# Designing an antibody Fv against a Clostridium recombinase family protein

The target was a recombinase family protein from Clostridium, possibly a single domain of it.

Target sequence: MLFDIILVKSIIRFNRNTVDLLETINKLRCLGIEVIFKQENLSSKDRNSDLIMALSASLAQAESESLS

Starting Fv, with each chain numbered sequentially: VH: EVQLVQSGAEVKEPGSSVKVSCKASGGSFSYHEVSWVRQAPGQGLEWMGVILPVMGKANYAQKFQGRVTITADESTTTVYMELSSLRSDDTALYYCAREEDVPVGGDYYYDFLDPWGQGTLVTVSS VL: AIRMTQSPSSLSASVGDRVTITCRASQSVSNDLNWYQQKPGKAPKVLIYGASYLQSGVPSRFSGSGSGTDFTLTISRLQPEDFATYYCQQDDGPEISFGGGTKVEIK

Predicted complex (target, then binder):
Amino acid sequence: MLFDIILVKSIIRFNRNTVDLLETINKLRCLGIEVIFKQENLSSKDRNSDLIMALSASLAQAESESLS
Amino acid sequence: EVQLVQSGAEVKEPGSSVKVSCKASGGSFSYHEVSWVRQAPGQGLEWMGVILPVMGKANYAQKFQGRVTITADESTTTVYMELSSLRSDDTALYYCAREEDVPVGGDYYYDFLDPWGQGTLVTVSS
Amino acid sequence: AIRMTQSPSSLSASVGDRVTITCRASQSVSNDLNWYQQKPGKAPKVLIYGASYLQSGVPSRFSGSGSGTDFTLTISRLQPEDFATYYCQQDDGPEISFGGGTKVEIK
């Protein structure tokens, strides 16, 4: 079975909340596609809790940028 | 060898919209980010946004949020950028550019924009 | 968005000179910093990626250094074909941004 992999810079690049992240992962999994998040060094095959934690960290960093 | 070919130059009235196309050929389309970058005459490069076609999701620069829409059509391997409520300072050369990923030891990748389209001149009359 | 401050905005130099261009980020971008060359009427062309890696086909007189917030592009012996505008670009945050550019002109 062929399995496609895509490389994405970071979780936050295309996902702004937990629901959106999980919907995206599920849709791509149904298509047989794994997503690798390069900056977080995480995969769509990792635990949802790790992915949600990484998104939360990215959102906090993005908010810090706007205060600089 | 991936090539990006953009639609032709356009002359637009203030307040109207423009939609520029960027057709990819010679490689994988769906799994690579495509960015839009513009350059006003005599000015620097300004990033507008990015799309990942397989996800159908775009992210926009804050400056253009609400005025720009980036979409992808996988069946034609084409990305579109639409800019609305045009004004004279939107006169620029508009580029699409594709992300290239290069592995550098271990599982780490660096990325950069290569290739670029030829550019589409959009002139907004005053 | 991460602001990229590039200096100088322009410089005049002679063939054979050593040229140094700097780029400063408003916050750390780690090593996610690229350098592009643009000649009139052409799209930008990548020279350096990941702060210091030389793209295939780019002459070894080009080099990049730095990490975090301060980055440098160096041309060790300027050639006639190097008269162009140079841009740094970061890709660490959710938005990509470019420096304002450095125009290198013949003296």

Structures and binding changes alike were computed, not measured at the bench.

## Heavy-chain CDR-H1 and CDR-H2

The first design combined heavy-chain Y31K and V54I, and interaction with the target was predicted to be favoured. Tyr31 had hydrogen-bonded to the target's Asp4 and rested against Ile6 and Ile33. Lys31 gave up Ile33 but formed a salt bridge with Asp4, while the larger Ile54 moved from the target's Ile6 to its Leu31 and Ile33. Elsewhere, heavy-chain Glu99 lost a salt bridge to target Lys38. Either the new charge pair or the extra hydrophobic reach could have helped, and both swaps entered the working design.

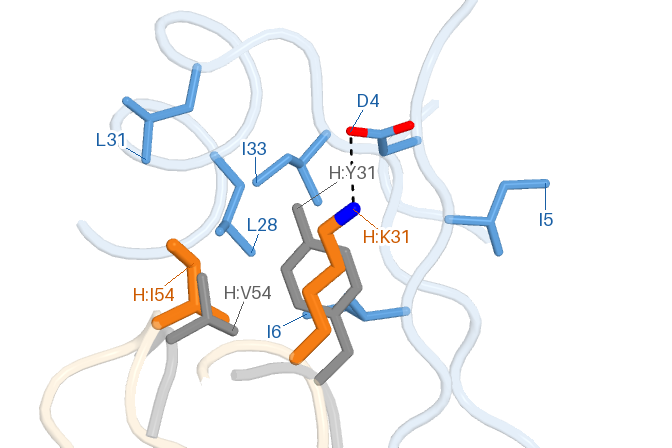
Heavy-chain Y31K and V54I beside target Asp4, Ile6, Leu31 and Ile33, with old side chains gray, new ones orange and target residues blue. The close-ups each come from a single predicted structure, whose polar contacts are dashed; some don't hold up in repeat predictions, and the text doesn't count them.

After heavy-chain M55L and Y108E with light-chain D92N, modelled binding improved. Leu55 lay against the target's helical Thr24 and Leu28 just as methionine had, and position 108 made no consistent contact in either form. Asn92 only grazed target Gln39, to which the aspartate had hydrogen-bonded, while heavy-chain Glu99 recovered its bridge to Lys38. No single swap could be credited, and all three were carried forward.

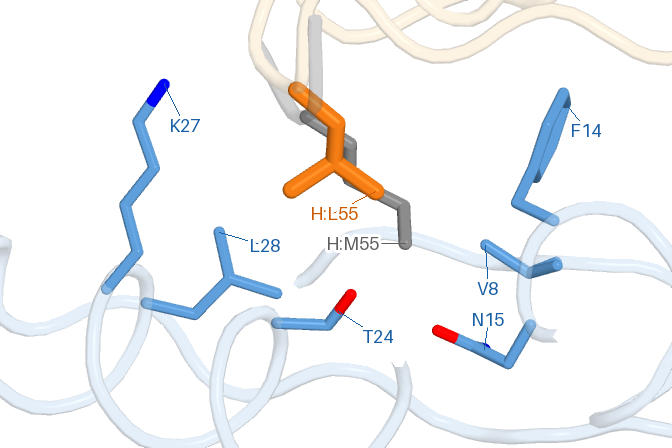
Heavy-chain M55L among target Phe14, Thr24, Lys27 and Leu28.

## CDR-H3 and the acidic contacts

With heavy-chain Y109L, the computed hold on the target was looser. Leucine still met target Leu7 and Lys38, but a broad aromatic ring probably covers that strand residue and the lysine's aliphatic stem better. CDR-H2 also lost contacts, including the hydrogen bonds from Lys57 to target Asn15 and the Asp20 backbone. Tyr109 stayed.

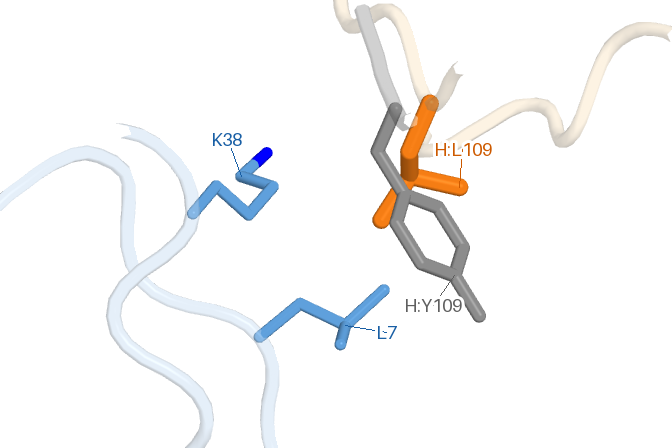
Heavy-chain Y109L next to target Leu7 and Lys38.

A design carrying heavy-chain K31N and E33D with light-chain N92L was expected to bind far more weakly than the working design. Asn31 kept target Ile6 but lost Asp4. Asp33, a methylene shorter than glutamate, still touched target Phe14 but no longer paired with Arg13. Leu92 gained packing and a backbone hydrogen bond at Gln39. The broken salt bridges were the likeliest cause, though the swaps were not separated, and none was kept.

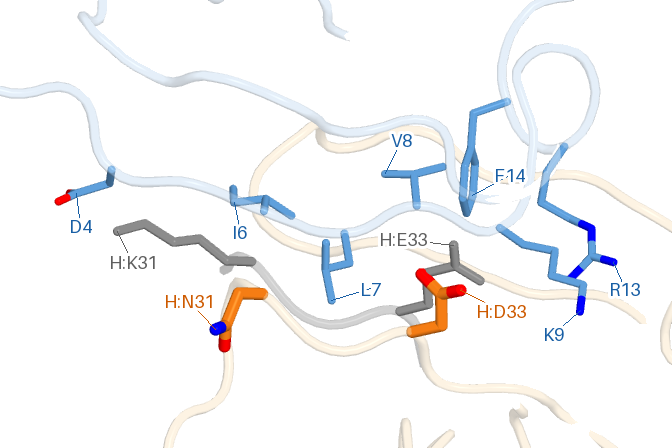
Heavy-chain E33D and K31N near target Asp4, Ile6, Arg13 and Phe14.

Heavy-chain Y110L was evaluated next, and gave a tighter predicted binder. Neither side chain had a stable contact with the target. Elsewhere, heavy-chain Lys57 gained a hydrogen bond to the backbone of target Phe14, and Asn59 stopped packing against Arg13. These shifts did not readily explain the gain, which may have come through the shape of CDR-H3. Leu110 joined the working design.

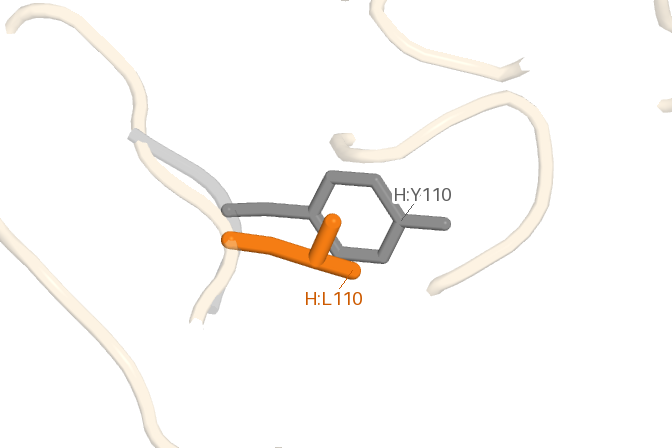
Heavy-chain Y110L, with no target residue close enough to be drawn.

## CDR-L3 and the target's basic residues

The predicted outcome of light-chain N92E for target engagement was a loss. Asn92 had only brushed target Gln39 and Glu65, whereas glutamate hydrogen-bonded to Gln39 through both backbone and side chain. Heavy-chain Lys57 lost its bond to the Phe14 backbone, but the local contacts did not account for the decline. Asparagine was retained.

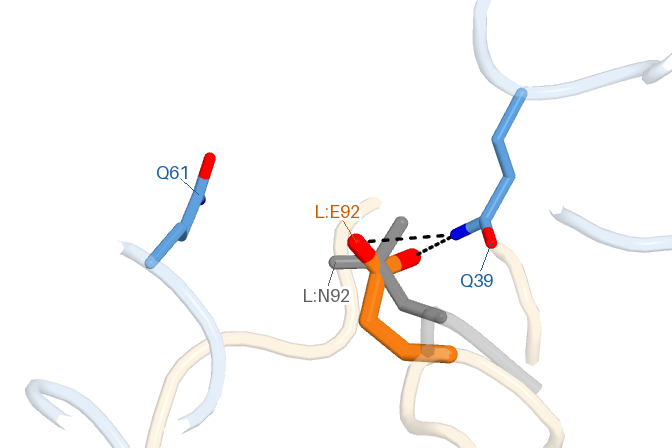
Light-chain N92E with target Gln39 and Gln61.

Under heavy-chain D101R and light-chain G93V together, the modelled interaction was strongly disfavoured. Asp101 had lain against target Leu7 and paired with Lys38, while Gly93 sat lightly against Ser10, Arg13 and Gln39. The variant could not be placed reliably, so its contacts were unknown. Arginine facing Lys38 would plausibly be repelled, though valine may also have strained CDR-L3. Both swaps were discarded.

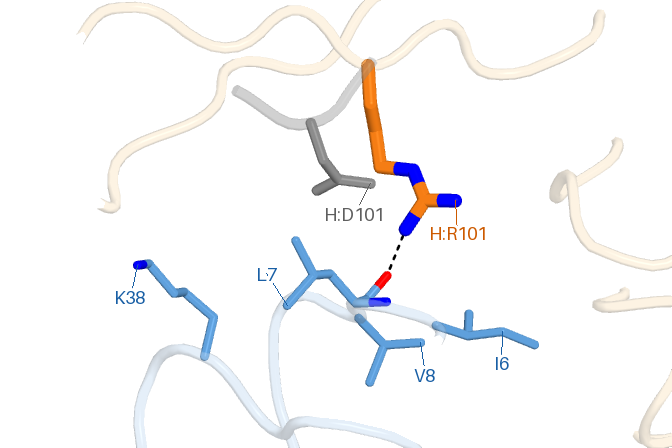
Heavy-chain D101R near target Leu7 and Lys38.

Predicted binding after light-chain D91R deteriorated sharply, again with no trustworthy model of the complex. Asp91 had formed a salt bridge with target Arg13, packed against Lys9 and hydrogen-bonded to it through the backbone. A long, positive side chain between two basic residues presumably exchanged attraction for repulsion. The aspartate remained.

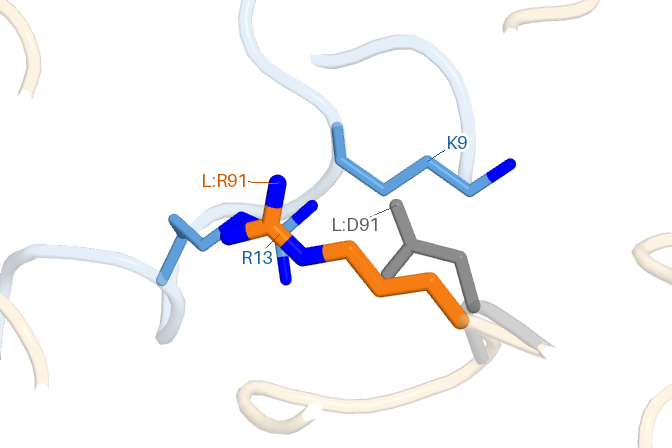
Light-chain D91R laid onto the earlier design's pose, with target Lys9 and Arg13.

## CDR-H2 and the edges of the site

Heavy-chain A58V left the computed hold neither tighter nor looser. Alanine had skimmed target Phe14 and Arg16, and valine skimmed Arg13 and Phe14, so the added bulk seemed to find little to bury. Neighbouring Ile54 and Leu55 rearranged their contacts on the target's helix to no net effect. The working design kept Ala58.

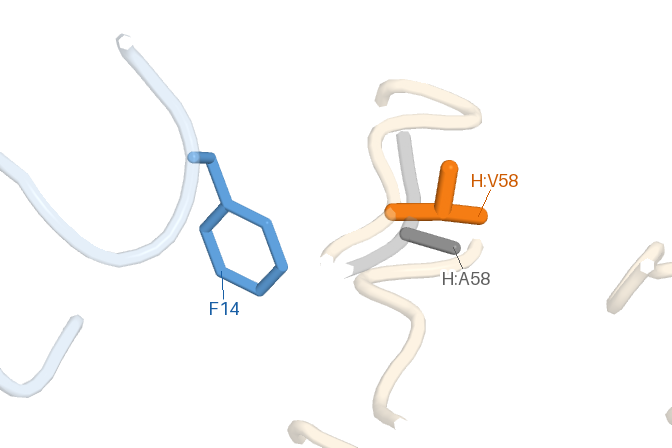
Heavy-chain A58V beside target Phe14.

The design with heavy-chain K57Q and light-chain Q27H was expected to show weaker binding. Lys57 had lain along target Phe14 and hydrogen-bonded to Asn15, Thr24 and the backbones of Phe14 and Asp20. The shorter, neutral glutamine made only glancing contact with Phe14 and Arg16. His27 also gave up the packing of Gln27 against target Glu65. Losing the lysine's network looked the more costly change, but it was not tested alone. Neither swap was adopted.

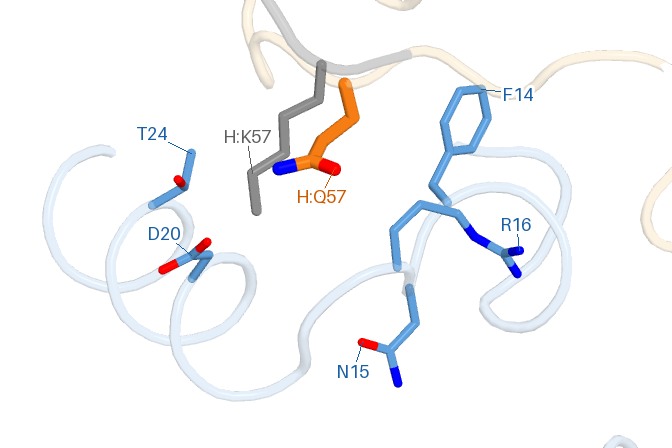
Heavy-chain K57Q near target Phe14, Asn15, Asp20 and Thr24.

Heavy-chain K31Y and light-chain N92D restored two starting residues, and the resulting binder was modelled as about as tight as the working design. Tyr31 traded the salt bridge with target Asp4 for a hydrogen bond and regained Ile33, while Asp92 bonded to Gln39 again. Unless their effects cancelled, this suggested that the earlier gains owed more to the swaps that had accompanied Lys31 and Asn92. The working design was unchanged.

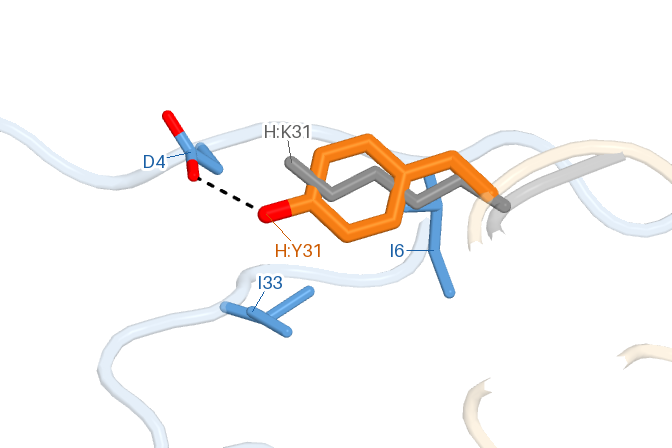
Heavy-chain K31Y with target Asp4, Ile6 and Ile33.

For heavy-chain D111Q with light-chain G93Y, the computed outcome was a loss of engagement. Asp111 had bridged both target Lys9 and Lys38. Glutamine touched Lys9 and hydrogen-bonded to the Leu7 backbone, but could offer no countercharge. Tyr93 made a backbone hydrogen bond to target Arg13, while heavy-chain Glu33 and Lys57 lost hydrogen bonds. The missing charge was a reasonable suspect, though tyrosine may have contributed, and both swaps were dropped.

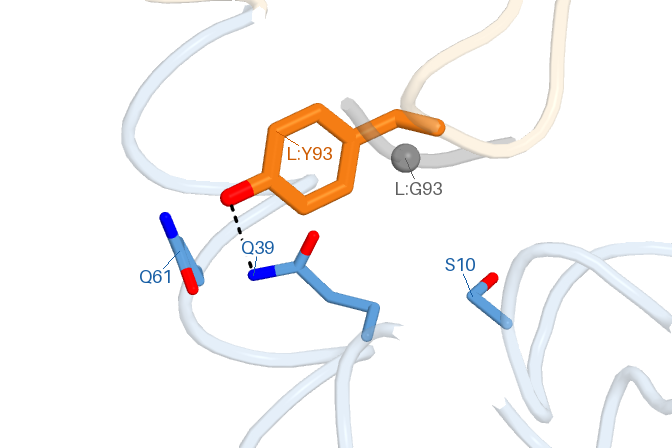
Light-chain G93Y near target Ser10, Gln39 and Gln61.

## The hydrophobic patch and the Arg13 loop

Under heavy-chain L55F with light-chain S28A and E95D, the predicted interaction was essentially unaffected. Phe55 kept the leucine's contacts with target Thr24 and Leu28 and extended to Val8, Phe14 and Val35. Light-chain position 28 stayed clear of the target, and position 95 remained at the fringe of Arg13. The patch evidently had room for a ring, but the extra packing brought no net gain, perhaps because heavy-chain Ile54 lost Leu31 and light-chain Asp91 lost its backbone bond to Lys9. These swaps were not carried forward.

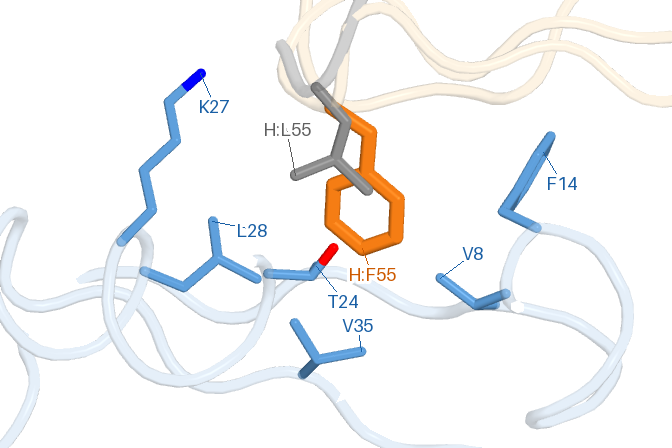
Heavy-chain L55F among target Val8, Phe14, Thr24, Leu28 and Val35.

After light-chain D91K, modelled binding deteriorated severely, and no dependable pose emerged. Like arginine, lysine replaced the carboxylate that had paired with target Arg13 and put positive charge beside Lys9. That both behaved alike pointed to charge, although their length could also have mattered. Asp91 was kept.

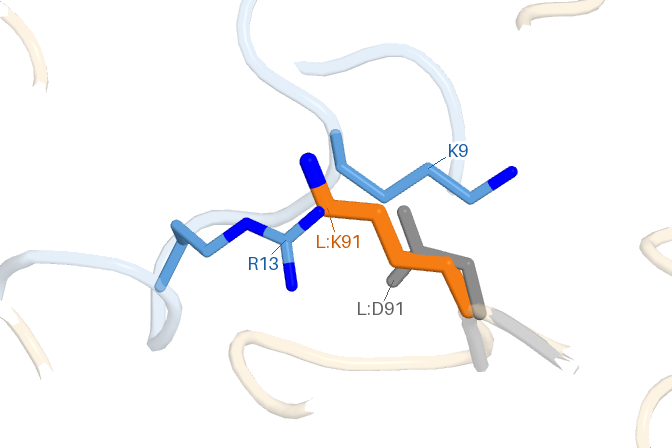
Light-chain D91K laid onto the earlier design's pose, with target Lys9 and Arg13.

Light-chain P94S tightened the predicted hold on the target. Serine lost the proline's packing against target Ile12 but preserved the backbone hydrogen bond to Arg13. Neighbouring Asn92 and Gly93 gained backbone bonds to Gln39 and Ser10 respectively, while Asp91 lost its own to Lys9. Removing the proline ring may have let CDR-L3 settle more comfortably against the target. Ser94 became part of the working design.

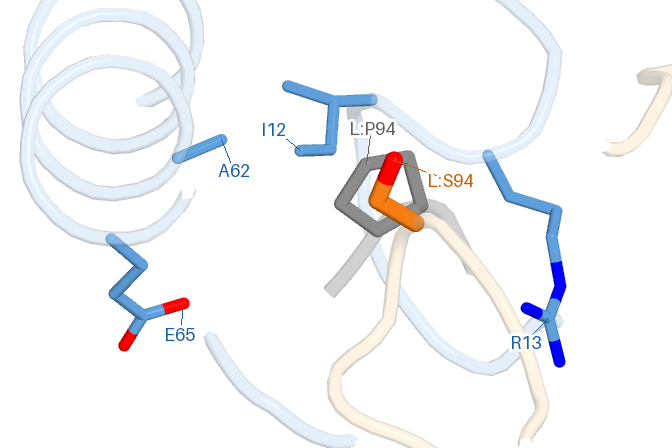
Light-chain P94S near target Ile12, Arg13, Ala62 and Glu65.

The light-chain S94M design was expected to bind on a par with the working design. Methionine kept the backbone bond to target Arg13 and restored packing on Ile12, but the bonds newly made by Asn92 and Gly93 disappeared. With such different side chains faring alike, the benefit at this position probably lay in the absence of proline. Serine stayed.

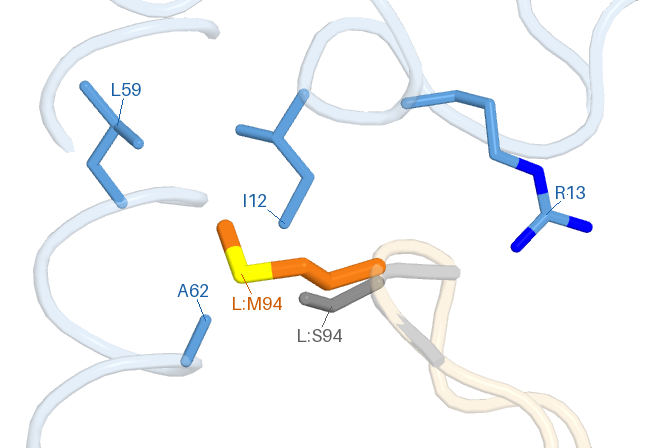
Light-chain S94M near target Ile12, Arg13, Leu59 and Ala62.

Heavy-chain L55Y produced a looser binder in the model. Tyrosine went beyond Thr24 and Leu28 to reach target Val8, Phe14 and Val35, as phenylalanine had, and also hydrogen-bonded to Asn15. Heavy-chain Lys57 lost its own bond to Asn15, though it gained a salt bridge with Asp20, and Ile54 let go of Lys27 and Leu31. The hydroxyl may have been poorly suited to this largely nonpolar patch, or may have competed with Lys57. Leucine was retained.

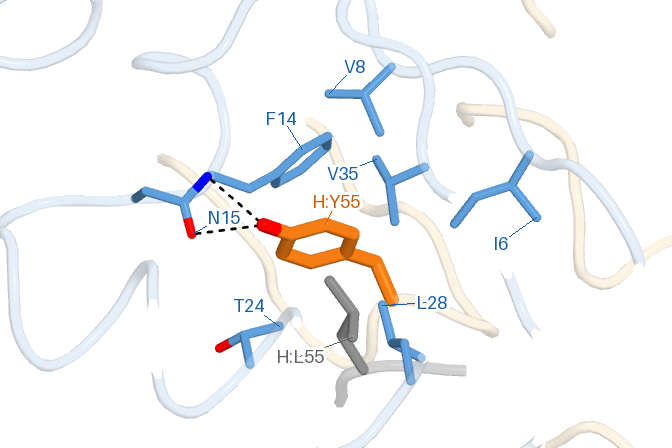
Heavy-chain L55Y among target Val8, Phe14, Asn15, Thr24, Leu28 and Val35.

## What the target wants from a binder

The best design carried heavy-chain Y31K, V54I, M55L, Y108E and Y110L with light-chain D92N and P94S. It had a confidently modelled interface and was predicted to bind far better than the starting Fv.

Final sequence: VH: EVQLVQSGAEVKEPGSSVKVSCKASGGSFSKHEVSWVRQAPGQGLEWMGVILPILGKANYAQKFQGRVTITADESTTTVYMELSSLRSDDTALYYCAREEDVPVGGDEYLDFLDPWGQGTLVTVSS VL: AIRMTQSPSSLSASVGDRVTITCRASQSVSNDLNWYQQKPGKAPKVLIYGASYLQSGVPSRFSGSGSGTDFTLTISRLQPEDFATYYCQQDNGSEISFGGGTKVEIK

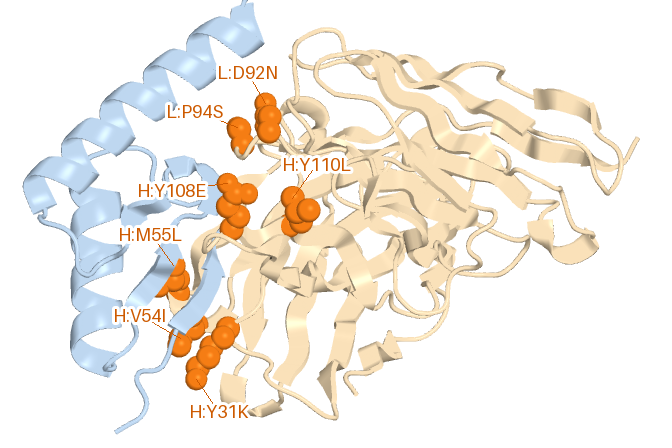
The whole final complex, with the target pale blue, the binder pale orange and side chains that differ from the start as orange spheres.

Above all, the predictions favoured acidic side chains facing the target's Lys9, Arg13 and Lys38. Heavy-chain Glu33 and light-chain Asp91 paired with Arg13, heavy-chain Glu99 and Asp101 with Lys38, light-chain Asp32 with Lys9, and heavy-chain Asp111 with both lysines. Every design that reversed, neutralised or shortened one of these acids fared worse, although only position 91 was changed alone.

The nonpolar surface was served by heavy-chain Val50 and Leu52 on target Phe14, Ile54 on Leu31, and Leu55 on Thr24 and Leu28. The predictions favoured a hydrophobic side chain at heavy-chain 55, tyrosine over leucine at 109, and probably a long, basic residue at 57 to reach the target's Asn15 and the Asp20 backbone.

CDR-L3 bound the target's Ser10, Arg13 and Gln39 through its backbone, and the models preferred serine to proline at light-chain 94, with methionine comparable to serine. Heavy-chain 31 and 58 appeared to allow some choice, and leucine outdid tyrosine at 110 without touching the target. The predictions argued against positive charge at light-chain 91, glutamate at light-chain 92 and tyrosine at heavy-chain 55, the last two even though they made new contacts.